A phenylalanine at the very end of the chain was the only aromatic residue in this site, a surface otherwise rich in methionine, leucine and glutamine. It belonged to the bacterial nucleoid-associated protein EPN52_03245, the target of a helical minibinder of 82 residues.

Target sequence: MSGRSAMNQAQLMRMLQKTQAEMARVQEELAATTVTGSAGGAVSVEMTADLHVTKVTIDKAALDPEDVESLEDVVATAVNAAIKNAQDLSSRKMGAVTGGMRIPGMF

Starting binder: SEDEQVEALKILLEFLKIAMQNLSIEEKKKKIEKSISPENWKELKEFIKNASPEEKKAIKEVFKFLDKNGLGDYVRERLEAA

Predicted structure:
Amino acid sequence: MSGRSAMNQAQLMRMLQKTQAEMARVQEELAATTVTGSAGGAVSVEMTADLHVTKVTIDKAALDPEDVESLEDVVATAVNAAIKNAQDLSSRKMGAVTGGMRIPGMF
Amino acid sequence: SEDEQVEALKILLEFLKIAMQNLSIEEKKKKIEKSISPENWKELKEFIKNASPEEKKAIKEVFKFLDKNGLGDYVRERLEAA
């Protein structure tokens, strides 16, 4: 409820320390969180939110052995979808950490 | 002085804020270059050199986060050059 105009050294130090602790916690959470990207009804990619692929699943019934290029395209699409989902989740979690930060005179 | 410590801490918070953005590493570097003056780099360097044990611990954690976000080497190089 306080009206805040400027932060002193002690307040900024506490904000820095709190922000770092919250960021460390979120990074551990992201490393333990799985997101999925899929494409073509045939390829699914599971990945941690800190961008480590943990599983790739390809539906064998959807394979055409004479059209490998299509499979390669679908795999690339699924990987990029997983990366986007991981980055979106990471941005939301990290954005919540900084959502209350206003640093007078920095912007 | 307290004013100099305040400015250095604001710079460290700005690094964290930029590092967390969903931007490429090169875009993040450009933002840091626009936000931090040559004088600010010198001030931050001096703050780090004279930091208390508590401040050194916090600075170390900031650099761990910068490293995970591809910015640690860039910031260290800029501080060395200052």
């Amino acid at each position: 409820m306080s009206g805040r105009s400027a932060m002193n050294q002690a307040q900024l130090m506490r904000m820095l320390q709190k922000t770092q602790a919250e960021m460390a916690r979120v990074q551990e959470e992201l490393a333990a969180t799985t997101v999925t990207g899929s494409a073509g009804g045939a390829v699914s990619v599971e990945m941690t939110a800190d961008l480590h692929v943990t599983k790739v699943t390809i539906d064998k019934a959807a394979l055409d052995p004479e059209d490998v290029e299509s499979l390669e395209d679908v795999v690339a699409t699924a990987v990029n979808a997983a990366i986007k989902n991981a980055q979106d989740l990471s941005s939301r979690k990290m954005g919540a950490v900084t959502g209350g930060m206003r640093i007078p005179g920095m912007f | 002085s307290e004013d100099e410590q305040v400015e250095a801490l604001k710079i460290l918070l700005e690094f964290l804020k930029i590092a967390m953005q969903n931007l490429s590493i090169e875009e993040k570097k450009k933002k840091i270059e626009k936000s931090i003056s040559p004088e600010n780099w010198k001030e931050l360097k001096e703050f780090i050199k004279n930091a208390s044990p508590e401040e050194k611990k916090a600075i170390k954690e900031v650099f761990k986060f910068l490293d995970k976000n591809g910015l640690g080497d860039y910031v260290r190089e800029r501080l060395e050059a200052a």

All complexes described here were modeled, and all binding outcomes were predicted from them rather than measured. The binder met the target mainly through its helices 1 and 4. Each variant was made from the running best and compared with it.

The first variant, N69A, replaced an asparagine in binder helix 4 that had no steady target contact. It was more likely to bind, by the model, and became the running best. Ala69 made no steady contact either, so the benefit may have come from alanine's preference for helices.

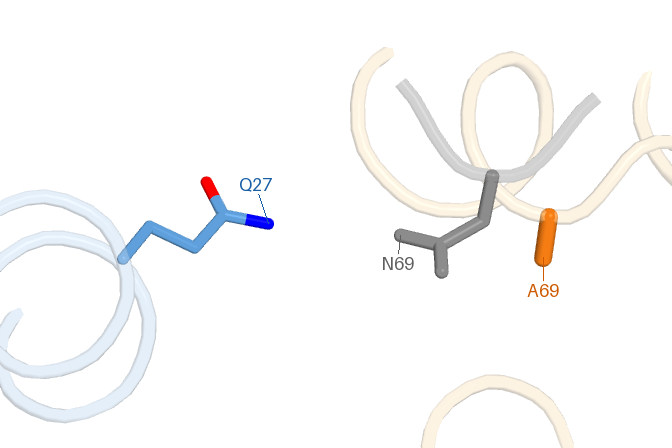
N69A near target Gln27, with the old side chain gray, the new one orange and target residues blue. Each close-up shows one of several predicted models, with close polar atoms joined by dashes; the text counts only contacts that most of the models share.

V62G removed a helix 4 side chain that rested on target Leu16. Predicted binding was about the same, and the edit was dropped. Gly62 only grazed target Gln20 and some neighboring packing was lost, while binder Phe65 reached target Ala24. The valine's contact seemed dispensable.

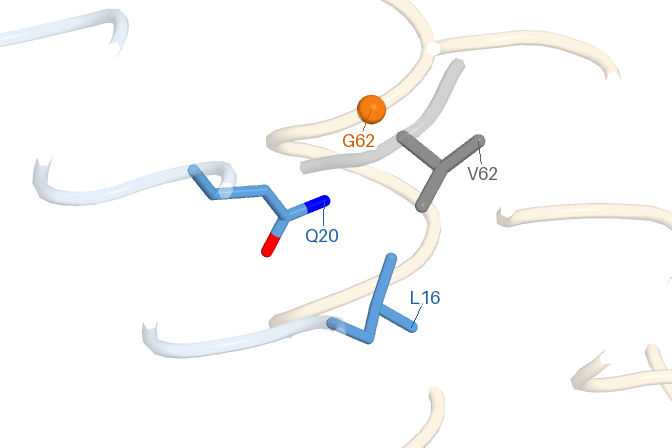
V62G with target Leu16 and Gln20.

K10Y, N22T and E55D came together. In helix 1, Lys10 had lain against target Leu12, Ile103 and Met106 and hydrogen-bonded to the Pro104 backbone. The loop residue Asn22 had touched target Ser91, and Glu55 in helix 4 had touched target Met13 and bonded to Gln9. The predicted effect was negative, so none was kept. Tyr10 and Thr22 formed hydrogen bonds to target Ser5 and Ser91, but those to Pro104 and Gln9 vanished, as did binder Glu54's bond to target Gln17. The new bonds may not have repaid these losses.

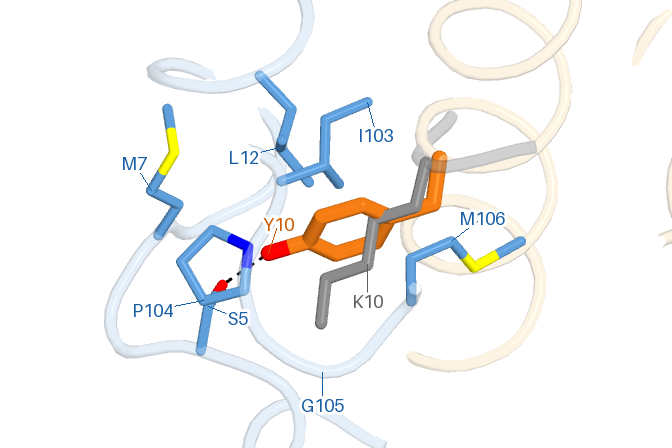
K10Y with target Ser5, Leu12, Ile103, Pro104 and Met106.

Q5N, E14V and M20G all lay in helix 1. Gln5 and Glu14 had merely brushed target Gln9 and Ile103, respectively, while Met20 had nestled against target Met23, Met94 and Thr98. This variant was predicted to bind better and became the running best. Asn5 hydrogen-bonded to Gln9, Val14 settled against target Ile103, Met106 and Phe107, and Gly20 kept only glancing contacts. Valine plausibly suited that greasy tail better than a charged glutamate, though no edit was tested alone.

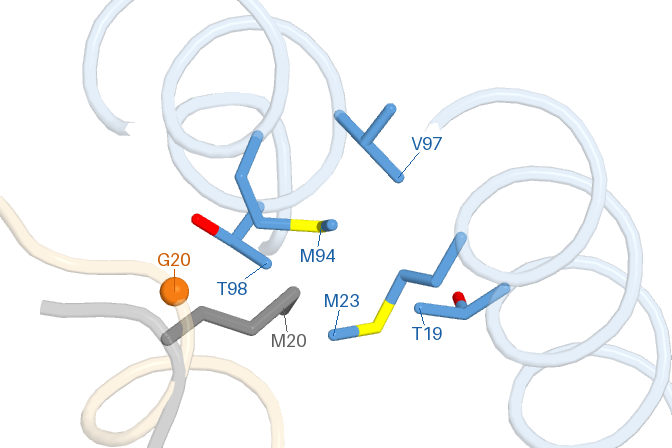
M20G with target Met23, Met94 and Thr98.

A19P, V62T and L71V followed. Ala19 in helix 1 and Leu71 in helix 5 had no steady target contact, and Val62 still leaned on target Leu16. The set was predicted to boost binding and was carried forward. Pro19 sat against target Met23 and Met94, Thr62 hydrogen-bonded to target Gln20, and Val71 stayed out of contact. Either the nonpolar ring among methionines or the hydroxyl beside a glutamine could have helped.

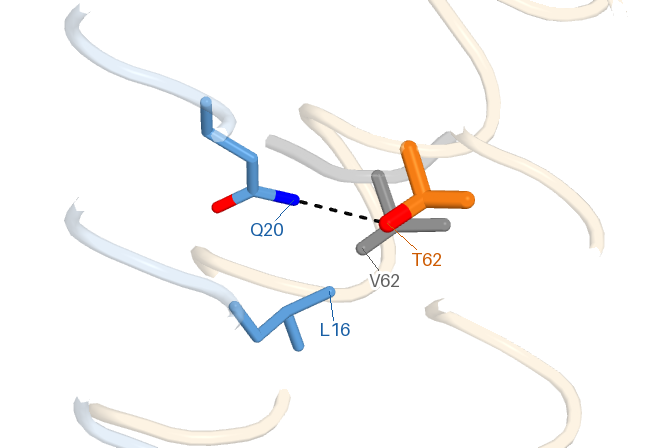
V62T with target Leu16 and Gln20.

L9I altered a helix 1 leucine lying against target Gln9 and Leu12. Predicted binding hardly moved, and leucine stayed. Ile9 kept those partners and added target Met13, suggesting that either branched hydrophobic side chain fitted.

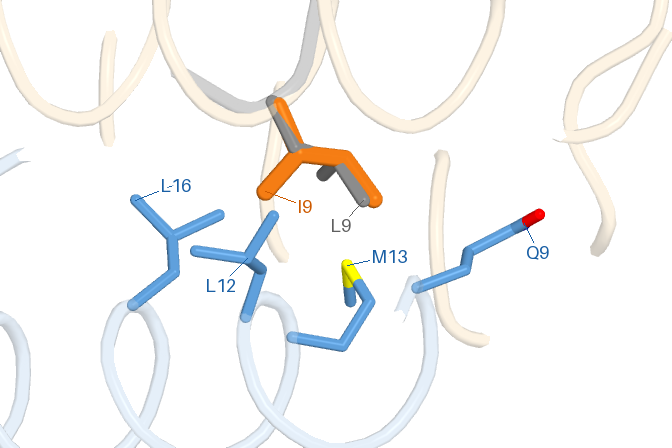
L9I with target Gln9, Leu12 and Met13.

F63M changed a helix 4 residue with no steady target contact. The predicted effect was neutral, and the edit was not kept. Met63 likewise stayed clear of the interface.

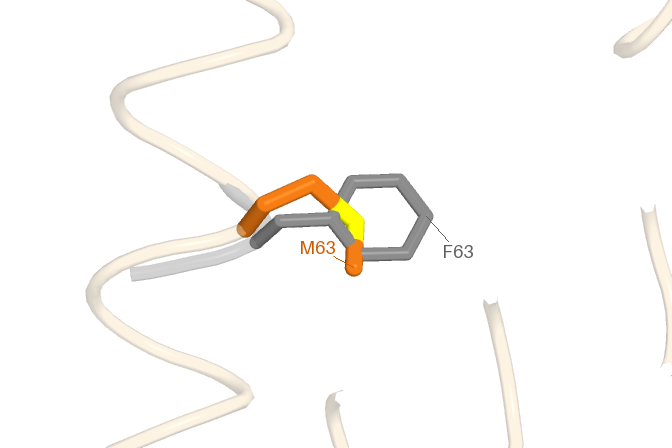
F63M, with no target residue near enough to draw.

K10Q, G20M and F65Y were tried next. Lys10 had held target Leu12 and the tail around Pro104, Gly20 had skimmed target Ser91, Met94 and Gly95, and Phe65 in helix 4 had covered target Met23, Ala24 and Met94. The variant was less likely to bind, by the model, and was discarded. Gln10 preserved lysine's contacts. Met20 regained its former partners, but binder Pro19 lost Met23 and Met94, and Tyr65 gave up Met94 while bonding to the Ala24 backbone. The methionine may have crowded out the proline, or the tyrosine hydroxyl may have suited this oily patch poorly.

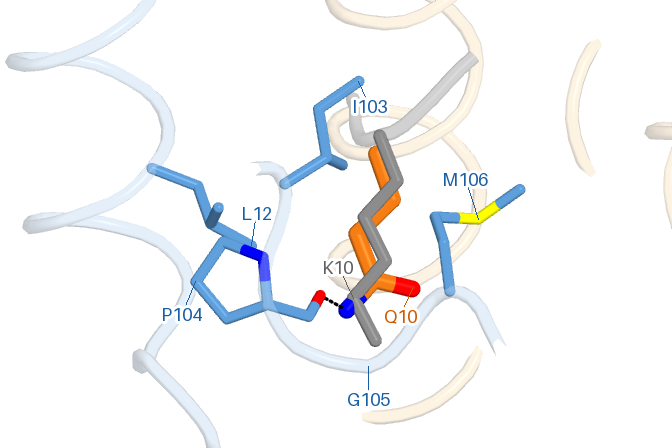
K10Q with target Leu12, Ile103, Pro104 and Met106.

E55Q neutralized the glutamate that bonded to target Gln9 and touched Met13. The variant was about as likely to bind, by the model, and Glu55 stayed. Gln55 kept only the Met13 contact, so losing the Gln9 bond probably did not by itself explain the earlier result with aspartate.

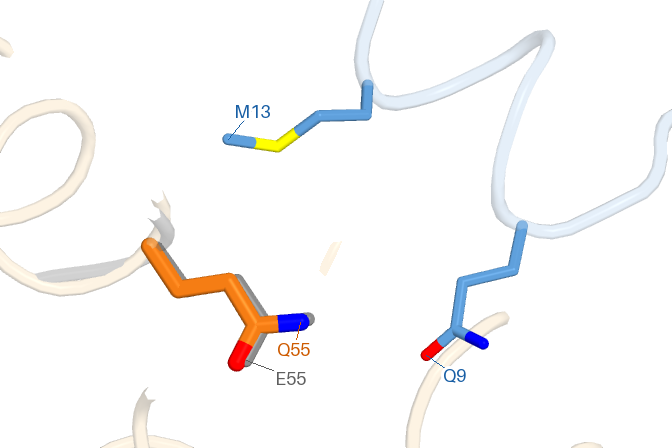
E55Q with target Gln9 and Met13.

E61Y put a ring in place of a helix 4 glutamate resting on target Gln20. Predicted binding held level, and the edit was set aside. Tyr61 touched the same glutamine, its extra surface finding no new partner.

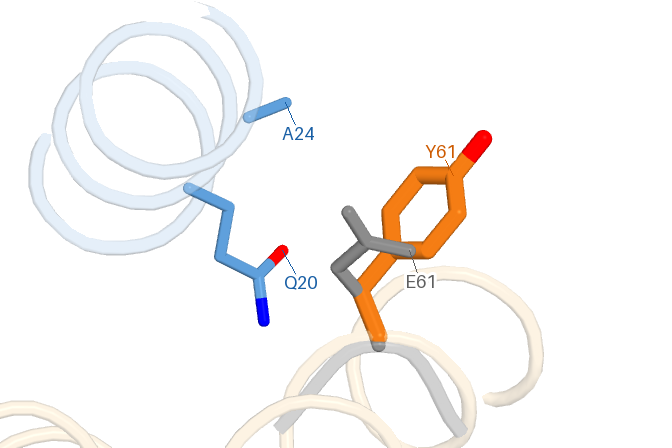
E61Y with target Gln20 and Ala24.

L9A, I36V and E55M changed the leucine on target Gln9 and Leu12, a loop isoleucine without steady target contact, and the glutamate on target Gln9 and Met13. The variant was predicted to bind far worse and was dropped. Ala9 reached only Leu12, Met55 only Met13, and Val36 nothing steadily, while binder Val6 slipped off Leu12. Since position 55 had tolerated losing its hydrogen bond, the shrunken side chain at 9 was the likeliest cause, though it was not isolated.

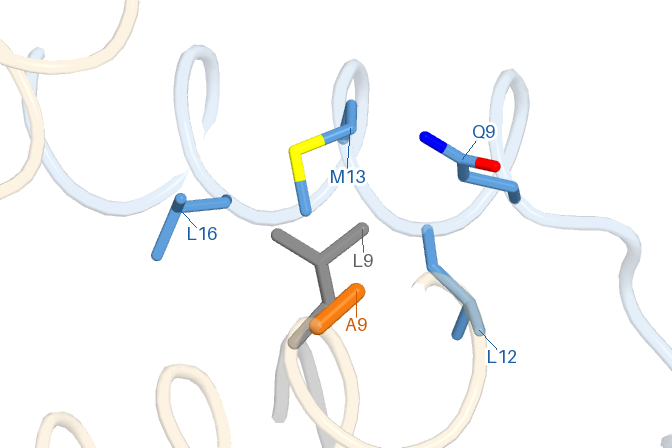
L9A with target Gln9, Leu12, Met13 and Leu16.

N5Y, L16Q and N22H came as a set. Asn5 had touched target Gln9, and Asn22 had grazed target Asp88 and Ser91. The binder's Leu16, in helix 1, had spanned target Leu16, Thr19, Gln20 and Met23. The predicted effect was strongly negative, and the running best stood. Tyr5 still touched Gln9, His22 bonded to Asp88, and Gln16 bonded to Gln20 but lost Thr19. Placing a polar amide in the hydrophobic middle of the interface may have cost more than the new bonds returned.

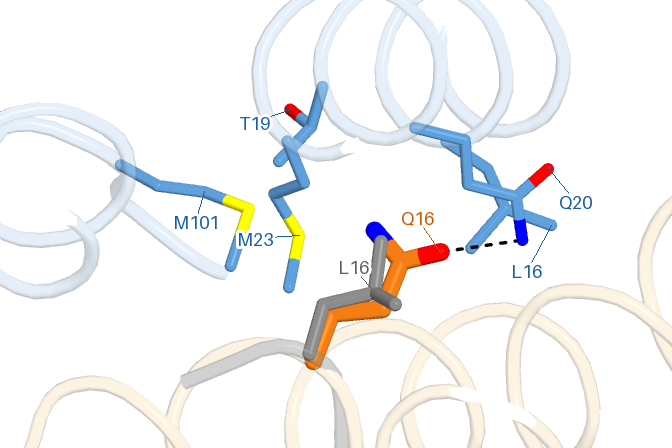
L16Q with target Leu16, Thr19, Gln20 and Met23.

E2M replaced a glutamate at the start of helix 1 that touched target Met1. It was predicted to bind about equally well and was not adopted. Met2 only brushed target Gln9, suggesting that this edge mattered little.

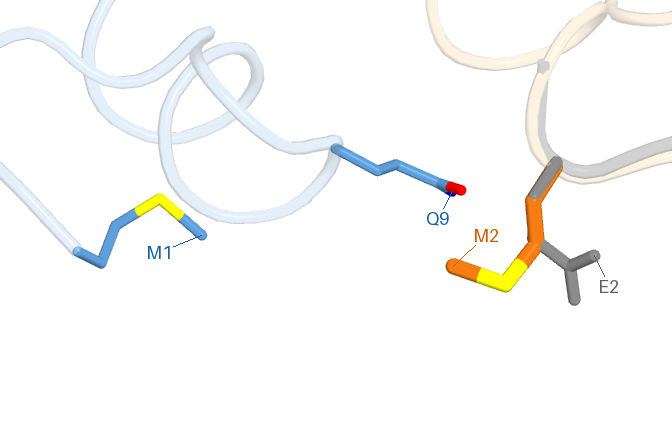
E2M with target Met1 and Gln9.

N5M, V6I and A58R enlarged three side chains. Asn5 had touched target Gln9, and Val6 had met target Asn8, Gln9 and Leu12. Ala58 in helix 4 had sat on target Met13, its backbone bonded to target Gln20. Predicted binding was essentially unchanged, so none was kept. Met5 and Ile6 retained their partners, while Arg58 added target Leu16, Gln17 and a further bond to Gln20. The contacts did not explain why this brought no gain.

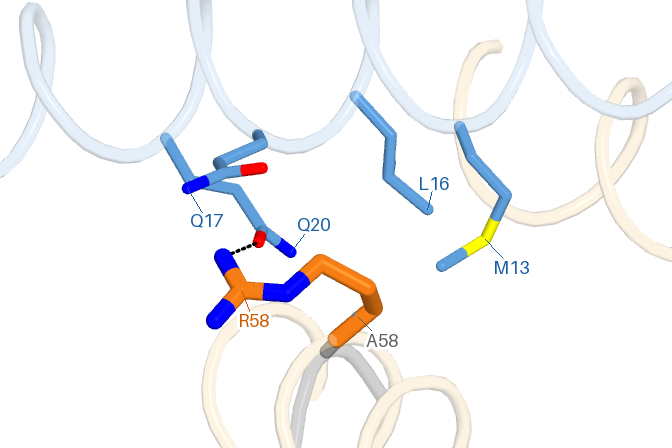
A58R with target Met13, Leu16, Gln17 and Gln20.

E2Q, A58L and K68N replaced the glutamate on target Met1, the alanine on target Met13 and Gln20, and a helix 4 lysine on target Gln27. The predicted effect was again neutral, and the running best remained. Leu58 reached target Leu16 and Gln17, whereas Gln2 and Asn68 made only faint contacts. Position 58 apparently had room for bulk, though gains and losses may have canceled.

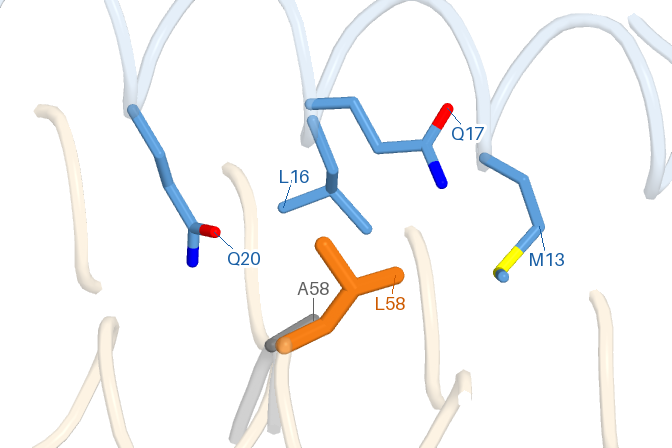
A58L with target Met13, Leu16, Gln17 and Gln20.

S35H, E61K and K68R involved a helix 2 serine grazing target Met106 and Phe107, and the helix 4 residues on target Gln20 and Gln27. The variant was no more or less likely to bind, by the model, and was left behind. His35 brushed Met106, and Lys61 and Arg68 kept their glutamines. Those uncharged partners may explain why even a charge reversal was tolerated.

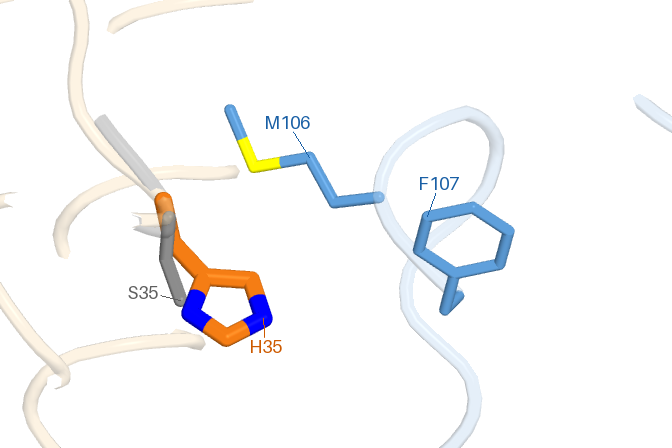
S35H with target Met106 and Phe107.

A58G removed the methyl group from the residue that sat on target Met13 and bonded through its backbone to target Gln20. This was predicted to diminish binding sharply, and alanine stayed. The model could not place the variant confidently, so its contacts were unknown. Glycine may have both removed packing and loosened the helix presenting that backbone bond, though it had been tolerated at position 62.

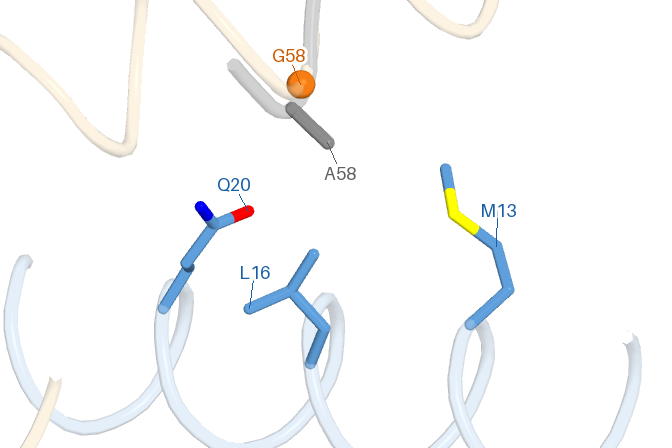
A58G laid onto the earlier design's pose, with target Met13, Leu16 and Gln20.

The overall best carried Q5N, E14V, A19P, M20G, V62T, N69A and L71V, and was predicted to bind far better than the starting design.

Final binder: SEDENVEALKILLVFLKIPGQNLSIEEKKKKIEKSISPENWKELKEFIKNASPEEKKAIKETFKFLDKAGVGDYVRERLEAA

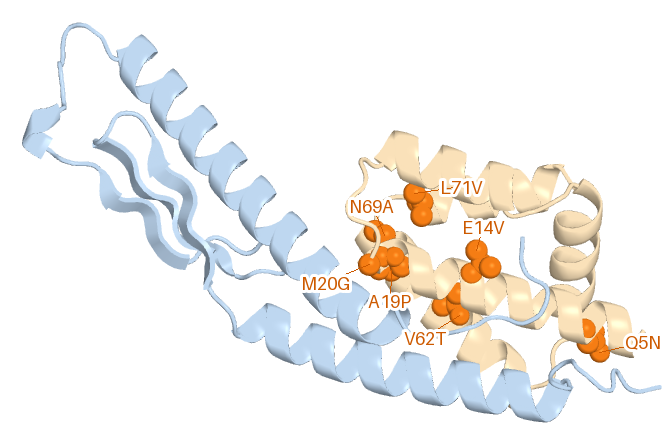
The final complex, with the target pale blue, the binder pale orange and side chains that differ from the start as orange spheres.

The predictions favored a hydrophobic stripe on binder helix 1, with leucine or isoleucine at 9 and leucines at 13 and 16, facing target Leu12, Leu16 and Met23. They favored Lys10 and Val14 against the target's tail, and Pro19 and Phe65 on target Met23 and Met94, with glycine at 20. On helix 4, they favored at least a methyl group at 58, and the best design offered Thr62's hydroxyl to target Gln20. Binder positions 2, 61 and 68 were forgiving. The clearest thing to avoid was glycine at 58. Alanine at 9, glutamine at 16, tyrosine at 10 or 65, and methionine at 20 beside Pro19 were also suspect, although each of these appeared only alongside other edits.